# Substitutions in an antibody Fv against an ATP-binding cassette domain

Target, from a Bacillales ATP-binding cassette domain-containing protein: HKTIEDNVAFGLKMQKVGKKKRLNAARSMLDHVGLSGFGRRFPEELSGGQQQRVALARALVANPRVLLMDEPFSALDKKKKKQR

Starting Fv: VH: EVQLQESGPSLVKPSQTLSLTCSVTGDSVTLDAWSWIRKFPGNKLEYMGYIDVEGKTDYHPSLKSRISITRDTSKNQYYLQLNSVTTEDTATYYCASNSGSVWGAGTTVTVSS VL: DIVLTQSPATLSVTPGDSVSLSCRASQSIDGYLHWYQQKSHESPRLLIKYADTLVSGIPSRFSGSGSGTDFTLSINSVETEDFGMYFCQQTNSLPYTFGGGTKLEIK

Predicted complex (target, then binder):
């Protein structure tokens, strides 16, 4: 049973990133994808749409350029929406 | 960039409903979680609740029976409704992104006869 | 509810001094502790998130430390624009709560 933030941080754990740093990166990425406050929840507590956002956060968290972002992930979502 | 602006009445009578609007620019209201926070006289801050990216809400337990947070995606706004107000609801009300990265300027609401 | 106790309630300093503000949680909040500054007639401004992560655009003289129940905001060489209220907030569990604040004022 892993929390959402542990799941998002998994790739960084495999890269040997220390626990405090990888969890903070995961928490920040969850904020960026609009899931502020969800880091301590478990996957079974989330809707399908929320789980999709978790998967996105997990895929992006290992990108060093994204880890330095301080704004909500809405900037990337805006770019995707513009493509519509 | 992202900007938030509260609007609504500055004076509400006891027992009435307080209704506030937060206008969001520079971001879509559907792309983040958005919260309401209030600051009482005496500098006490209270987190009231949020609306998430799917439109689901979570509220402070003490407010749960009389609070409603909703949104209108076509107007890019989200709202606070607080029913049955008393003078104890007098505060400055802020809208904010739920991460706390962006805040509105705040609007002071006085509940008085 | 998780109670956050900030101390001291008021801290009087001269510009150039270095200071530390304390926030203590009534139970473990892991690293889910955030620091805000609020000046007169302004909205809160996020300074530090997740105990020690400096928010983009915040001067590097601000730093945060701690985990579990004991947290510290440090300001190295206070500047005149730093005077105002400082609040900690926990987001470990609902309801999210704020501390009572520390007023940083000019001596």

The site combines helical residues, including E5, K20, N24, R27, D31, Q50 and R53, with loop residues G34 to R41 and S47. Antibody residues carry H: (heavy) or L: (light) and are numbered sequentially along each chain; target residues have no prefix.

All structures are models, and every binding effect is computed from them rather than measured. Each step modifies the current lead, initially the starting Fv.

## Step 1: H:L31→S and L:D52→W

Problem: What follows from H:L31→S with L:D52→W?

Solution: A predicted gain, making this the current lead. In CDR-L2, L:W52 trades a salt bridge to K20 and a hydrogen bond to N24 for packing against K20, K21 and N24. Lysine's hydrocarbon stem can suit an aromatic ring. L:Y50 and L:T53 gain hydrogen bonds to N24, while H:S31 gives up packing on D77. Neither substitution can be credited alone.

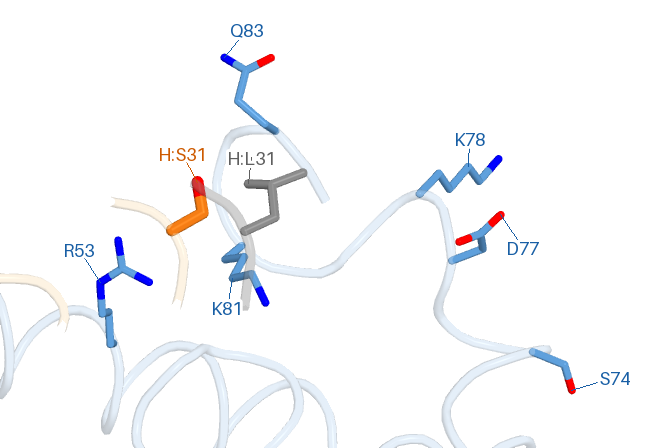
H:L31→S near R53 and D77, with the old side chain gray, the new one orange and target residues blue. In every panel, a dashed line is a polar contact in that particular model; the text goes by what most predictions agree on, which may be fewer bonds.

## Step 2: L:Y32→W

Problem: How does L:Y32→W fare in CDR-L1?

Solution: It is expected to hurt greatly. Tryptophan still lies against R27 and R40 but loses tyrosine's hydrogen bonds to E5 and R27, and L:D30 loses its salt bridge to R40. The tyrosine hydroxyl probably matters here.

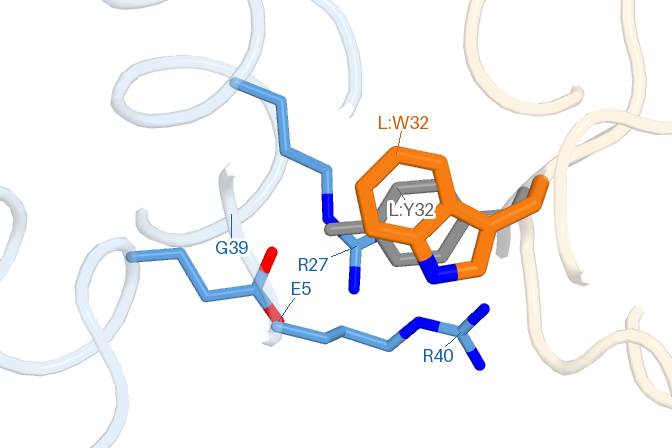
L:Y32→W beside E5, R27 and R40.

## Step 3: L:K49→D and L:S56→A

Problem: What do L:K49→D and L:S56→A do together?

Solution: They bring a large predicted loss, with no reliably modelled complex. Framework residue L:K49 only grazes the target in the current lead, and L:S56 rests against E71. These modest contacts do not explain the result.

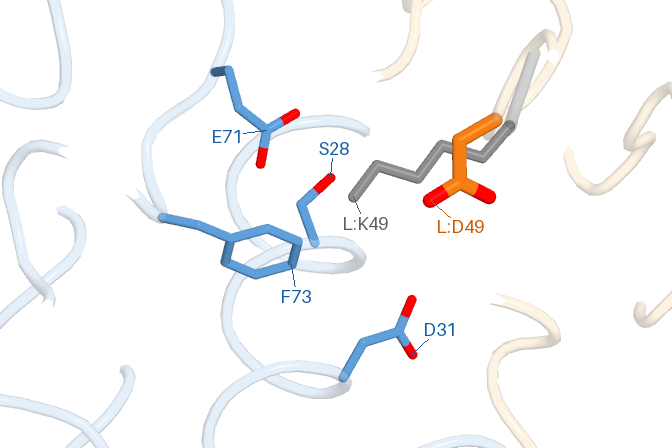
L:K49→D near S28, D31 and E71, with the variant laid onto the earlier pose.

## Step 4: L:D30→W

Problem: Does L:D30→W help or hurt?

Solution: It is expected to hurt. Tryptophan packs against R40 but forfeits salt bridges to R27 and R40. Pairing with arginine apparently outweighs the aspartate's unfavorable closeness to E5.

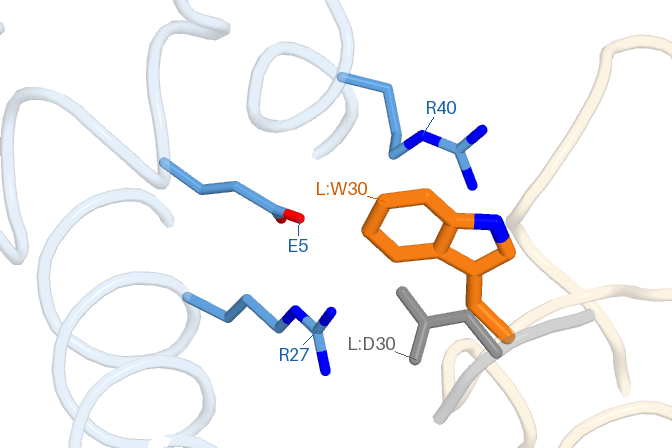
L:D30→W among E5, R27 and R40.

## Step 5: H:S31→F and H:E54→D

Problem: What is the effect of H:S31→F with H:E54→D?

Solution: The variant is predicted to bind more tightly and becomes the current lead. The pose shifts: H:F31 meets F73 and hydrogen-bonds to R53 through its backbone. In CDR-H2, the shorter H:D54 keeps the hydrogen bond to S47 and adds one to Q50, as H:D52 loses its own. Either substitution could be responsible.

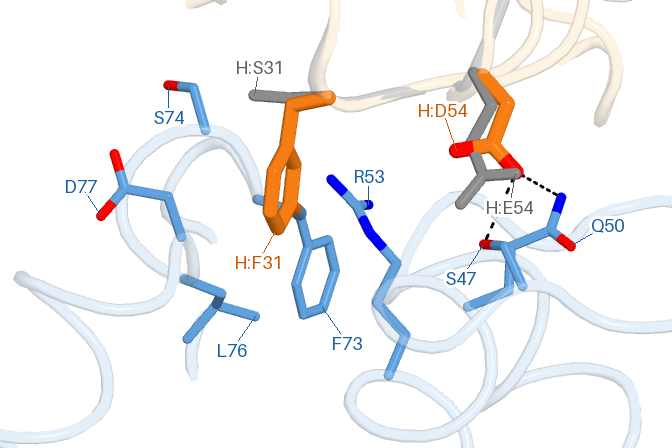
H:S31→F and H:E54→D near S47, Q50, R53 and F73, with the old binder laid onto the new pose.

## Step 6: H:Y50→Q and L:Y50→N

Problem: How do H:Y50→Q and L:Y50→N compare with the current lead?

Solution: The pair is predicted to be strongly deleterious, and its placement is uncertain. In the current lead, H:Y50 hydrogen-bonds to R41, while L:Y50 packs against R27 and D31 and hydrogen-bonds to D31. Smaller amides may lack the necessary reach and surface at either position.

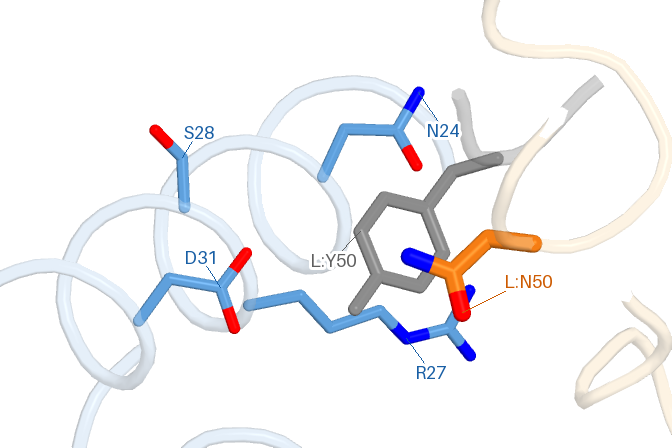
L:Y50→N facing N24, R27 and D31.

## Step 7: L:N92→Y

Problem: What does L:N92→Y do in CDR-L3?

Solution: It is predicted to be beneficial and is carried forward. Tyrosine retains hydrogen bonding to R40 and adds packing and a backbone hydrogen bond there. An aromatic ring plausibly suits arginine's flat, charged end. Elsewhere, H:F31 gains contact with K82.

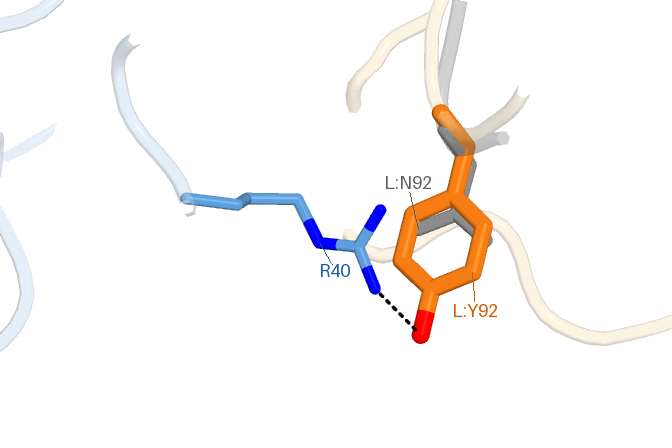
L:N92→Y beside R40.

## Step 8: H:F31→S and H:D32→R

Problem: What happens in CDR-H1 with H:F31→S and H:D32→R?

Solution: The design is predicted to bind more weakly. Serine preserves the backbone bond to R53 but loses the packing on K82. H:R32, like the aspartate, only brushes the target. This step cannot separate their effects.

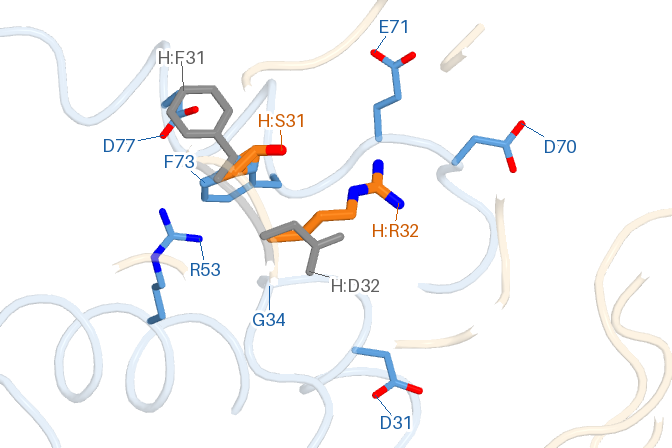
H:F31→S and H:D32→R near D31, G34 and R53.

## Step 9: H:F31→S and L:V55→E

Problem: What if H:F31→S accompanies L:V55→E instead?

Solution: The pair is predicted to be neutral, so the current lead stays. Again the R53 bond survives and the K82 contact goes, while L:E55 just skims E71. Unless the substitutions offset each other, the phenylalanine ring contributes little.

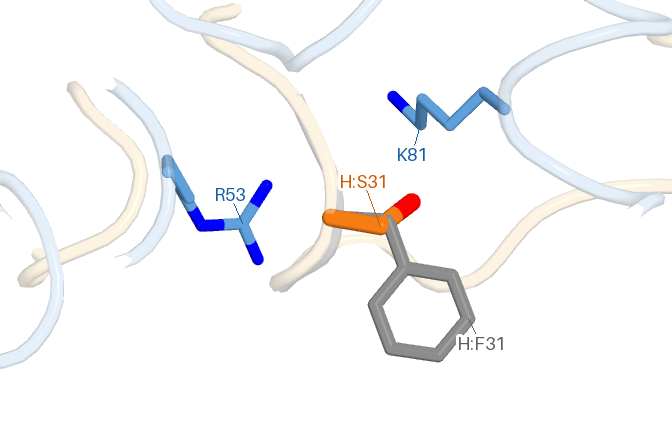
H:F31→S near R53 and K81, with the old binder laid onto the new pose.

## Step 10: H:T30→N and H:S99→H

Problem: How does binding respond to H:T30→N with H:S99→H?

Solution: Little change is expected, and neither is kept. H:N30 loses the backbone hydrogen bond to R53. In CDR-H3, H:H99 still contacts D31 but loses the backbone bond to S36. These bonds may be dispensable.

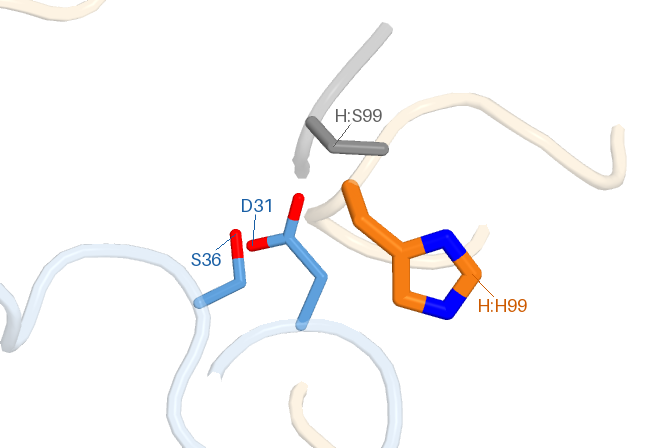
H:S99→H beside D31 and S36.

## Step 11: H:D32→R

Problem: What does H:D32→R do alone?

Solution: It gives a predicted loss. Arginine packs against G34 and P72, and H:D27 reaches S74, but H:T30 loses its bond to R53, H:F31 leaves K82 and H:V53 leaves G34. The longer, positive side chain seems to unsettle its neighbors, and may also account for step 8.

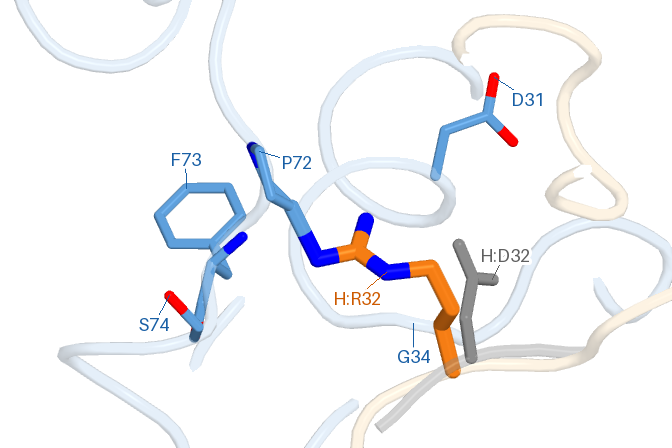
H:D32→R near G34, P72 and S74.

## Step 12: L:D30→M and L:W52→R

Problem: What comes of L:D30→M with L:W52→R?

Solution: Binding is predicted to be much weaker, and no dependable pose emerges. Methionine cannot form the salt bridge to R27, and arginine would put positive charge beside K20 and K21. Both are plausible causes.

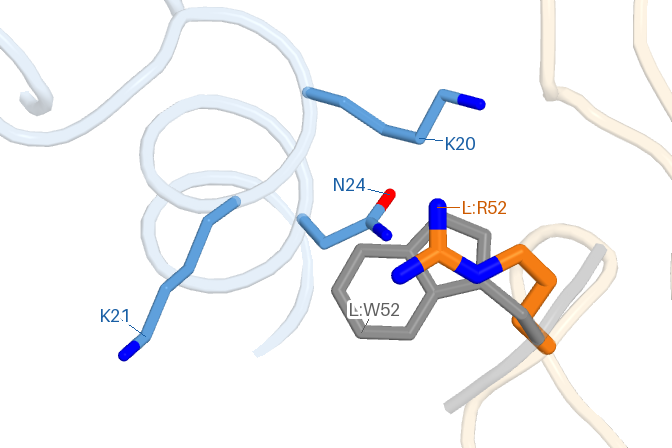
L:W52→R near K20, K21 and N24.

## Step 13: L:Y32→K and L:W52→D

Problem: How does the Fv fare with L:Y32→K and L:W52→D?

Solution: The predicted loss is large, and the model cannot place the Fv with confidence. Lysine removes the ring and hydroxyl and would face the like charges of R27 and R40. Since the starting Fv accommodates L:D52, suspicion falls on L:K32, though the lost tryptophan may contribute.

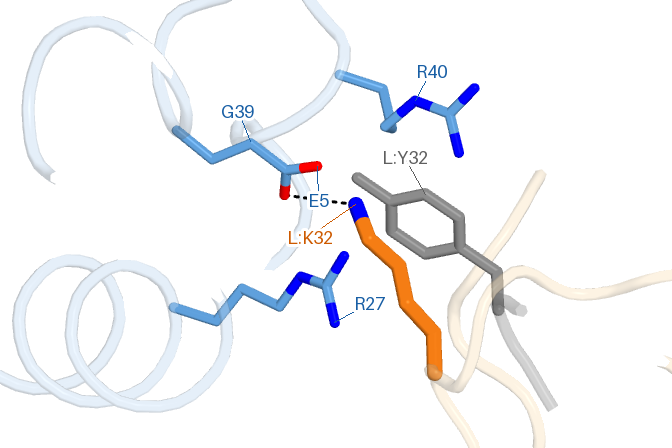
L:Y32→K among E5, R27 and R40.

## Step 14: H:A33→G

Problem: Does H:A33→G change the prediction?

Solution: It is predicted to be neutral and is not kept. Both residues make only glancing contact with G34, so the methyl group seems unimportant. H:N98 loses its hydrogen bond to the S36 backbone without evident cost.

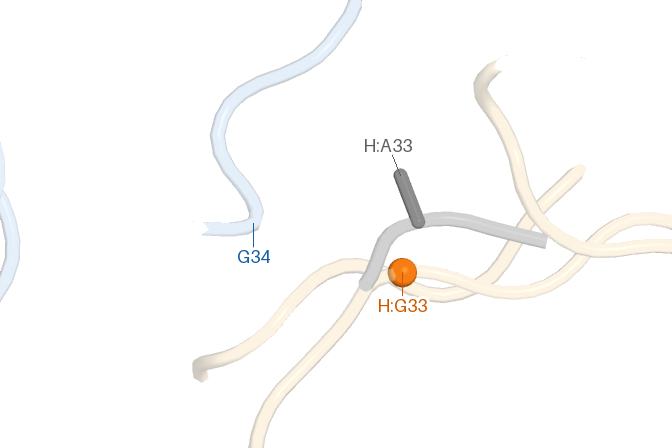
H:A33→G next to G34.

## Step 15: L:D30→K and L:Y50→W

Problem: What results from L:D30→K with L:Y50→W?

Solution: The pair is expected to hurt badly. L:K30 loses the salt bridge to R27 and makes no lasting contact. L:W50 packs along the helix from N24 to D31 but loses hydrogen bonds to both those residues. A new salt bridge from L:K49 to D31 evidently fails to compensate.

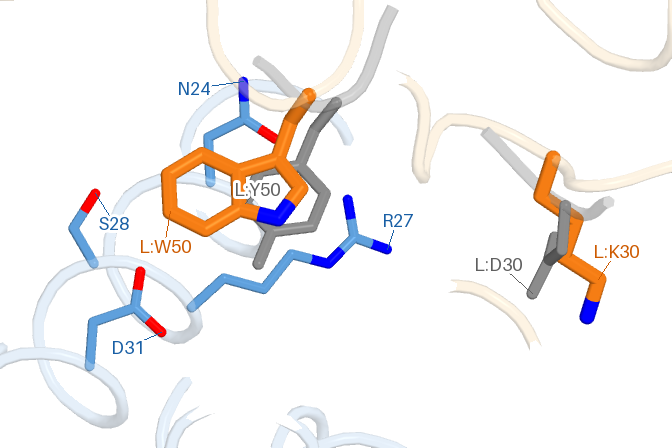
L:Y50→W and L:D30→K near N24, R27 and D31.

## The resulting design

The best design comes from step 7 and carries H:L31→F, H:E54→D, L:D52→W and L:N92→Y. It is predicted to bind far more tightly than the starting Fv, with a confidently modelled interface.

Final Fv: VH: EVQLQESGPSLVKPSQTLSLTCSVTGDSVTFDAWSWIRKFPGNKLEYMGYIDVDGKTDYHPSLKSRISITRDTSKNQYYLQLNSVTTEDTATYYCASNSGSVWGAGTTVTVSS VL: DIVLTQSPATLSVTPGDSVSLSCRASQSIDGYLHWYQQKSHESPRLLIKYAWTLVSGIPSRFSGSGSGTDFTLSINSVETEDFGMYFCQQTYSLPYTFGGGTKLEIK

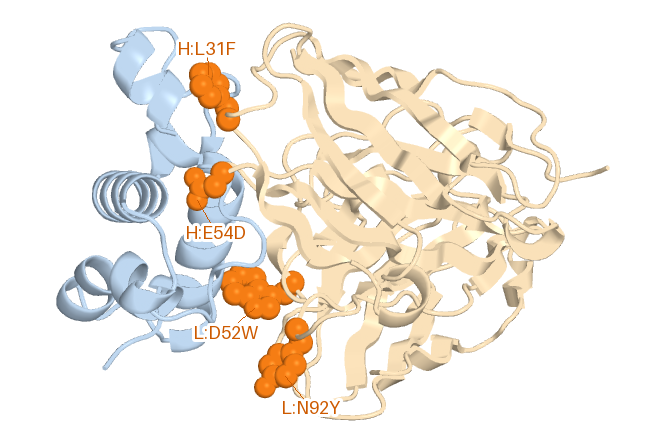
The final complex, with the target pale blue, the binder pale orange and side chains that differ from the start as orange spheres.

## What this target wants

The predictions favor a light chain that surrounds R27 and R40: an acid at L:30, tyrosine at L:32, whose hydroxyl can reach E5, and tyrosine at L:92. Single substitutions support each choice.

With evidence only from paired substitutions, they also favor tryptophan at L:52 against K20 and K21, tyrosines at L:50 and H:50 facing D31 and R41 respectively, and aspartate at H:54 for S47 and Q50. H:31 holds R53 through its backbone and appears to accept serine or phenylalanine.

The predictions argue against arginine at H:32 and against trading the polar contacts of L:D30 or L:Y32 for bulk. Positive charge at L:30, L:32 or L:52, and the pairing of L:K49→D with L:S56→A, also look best avoided.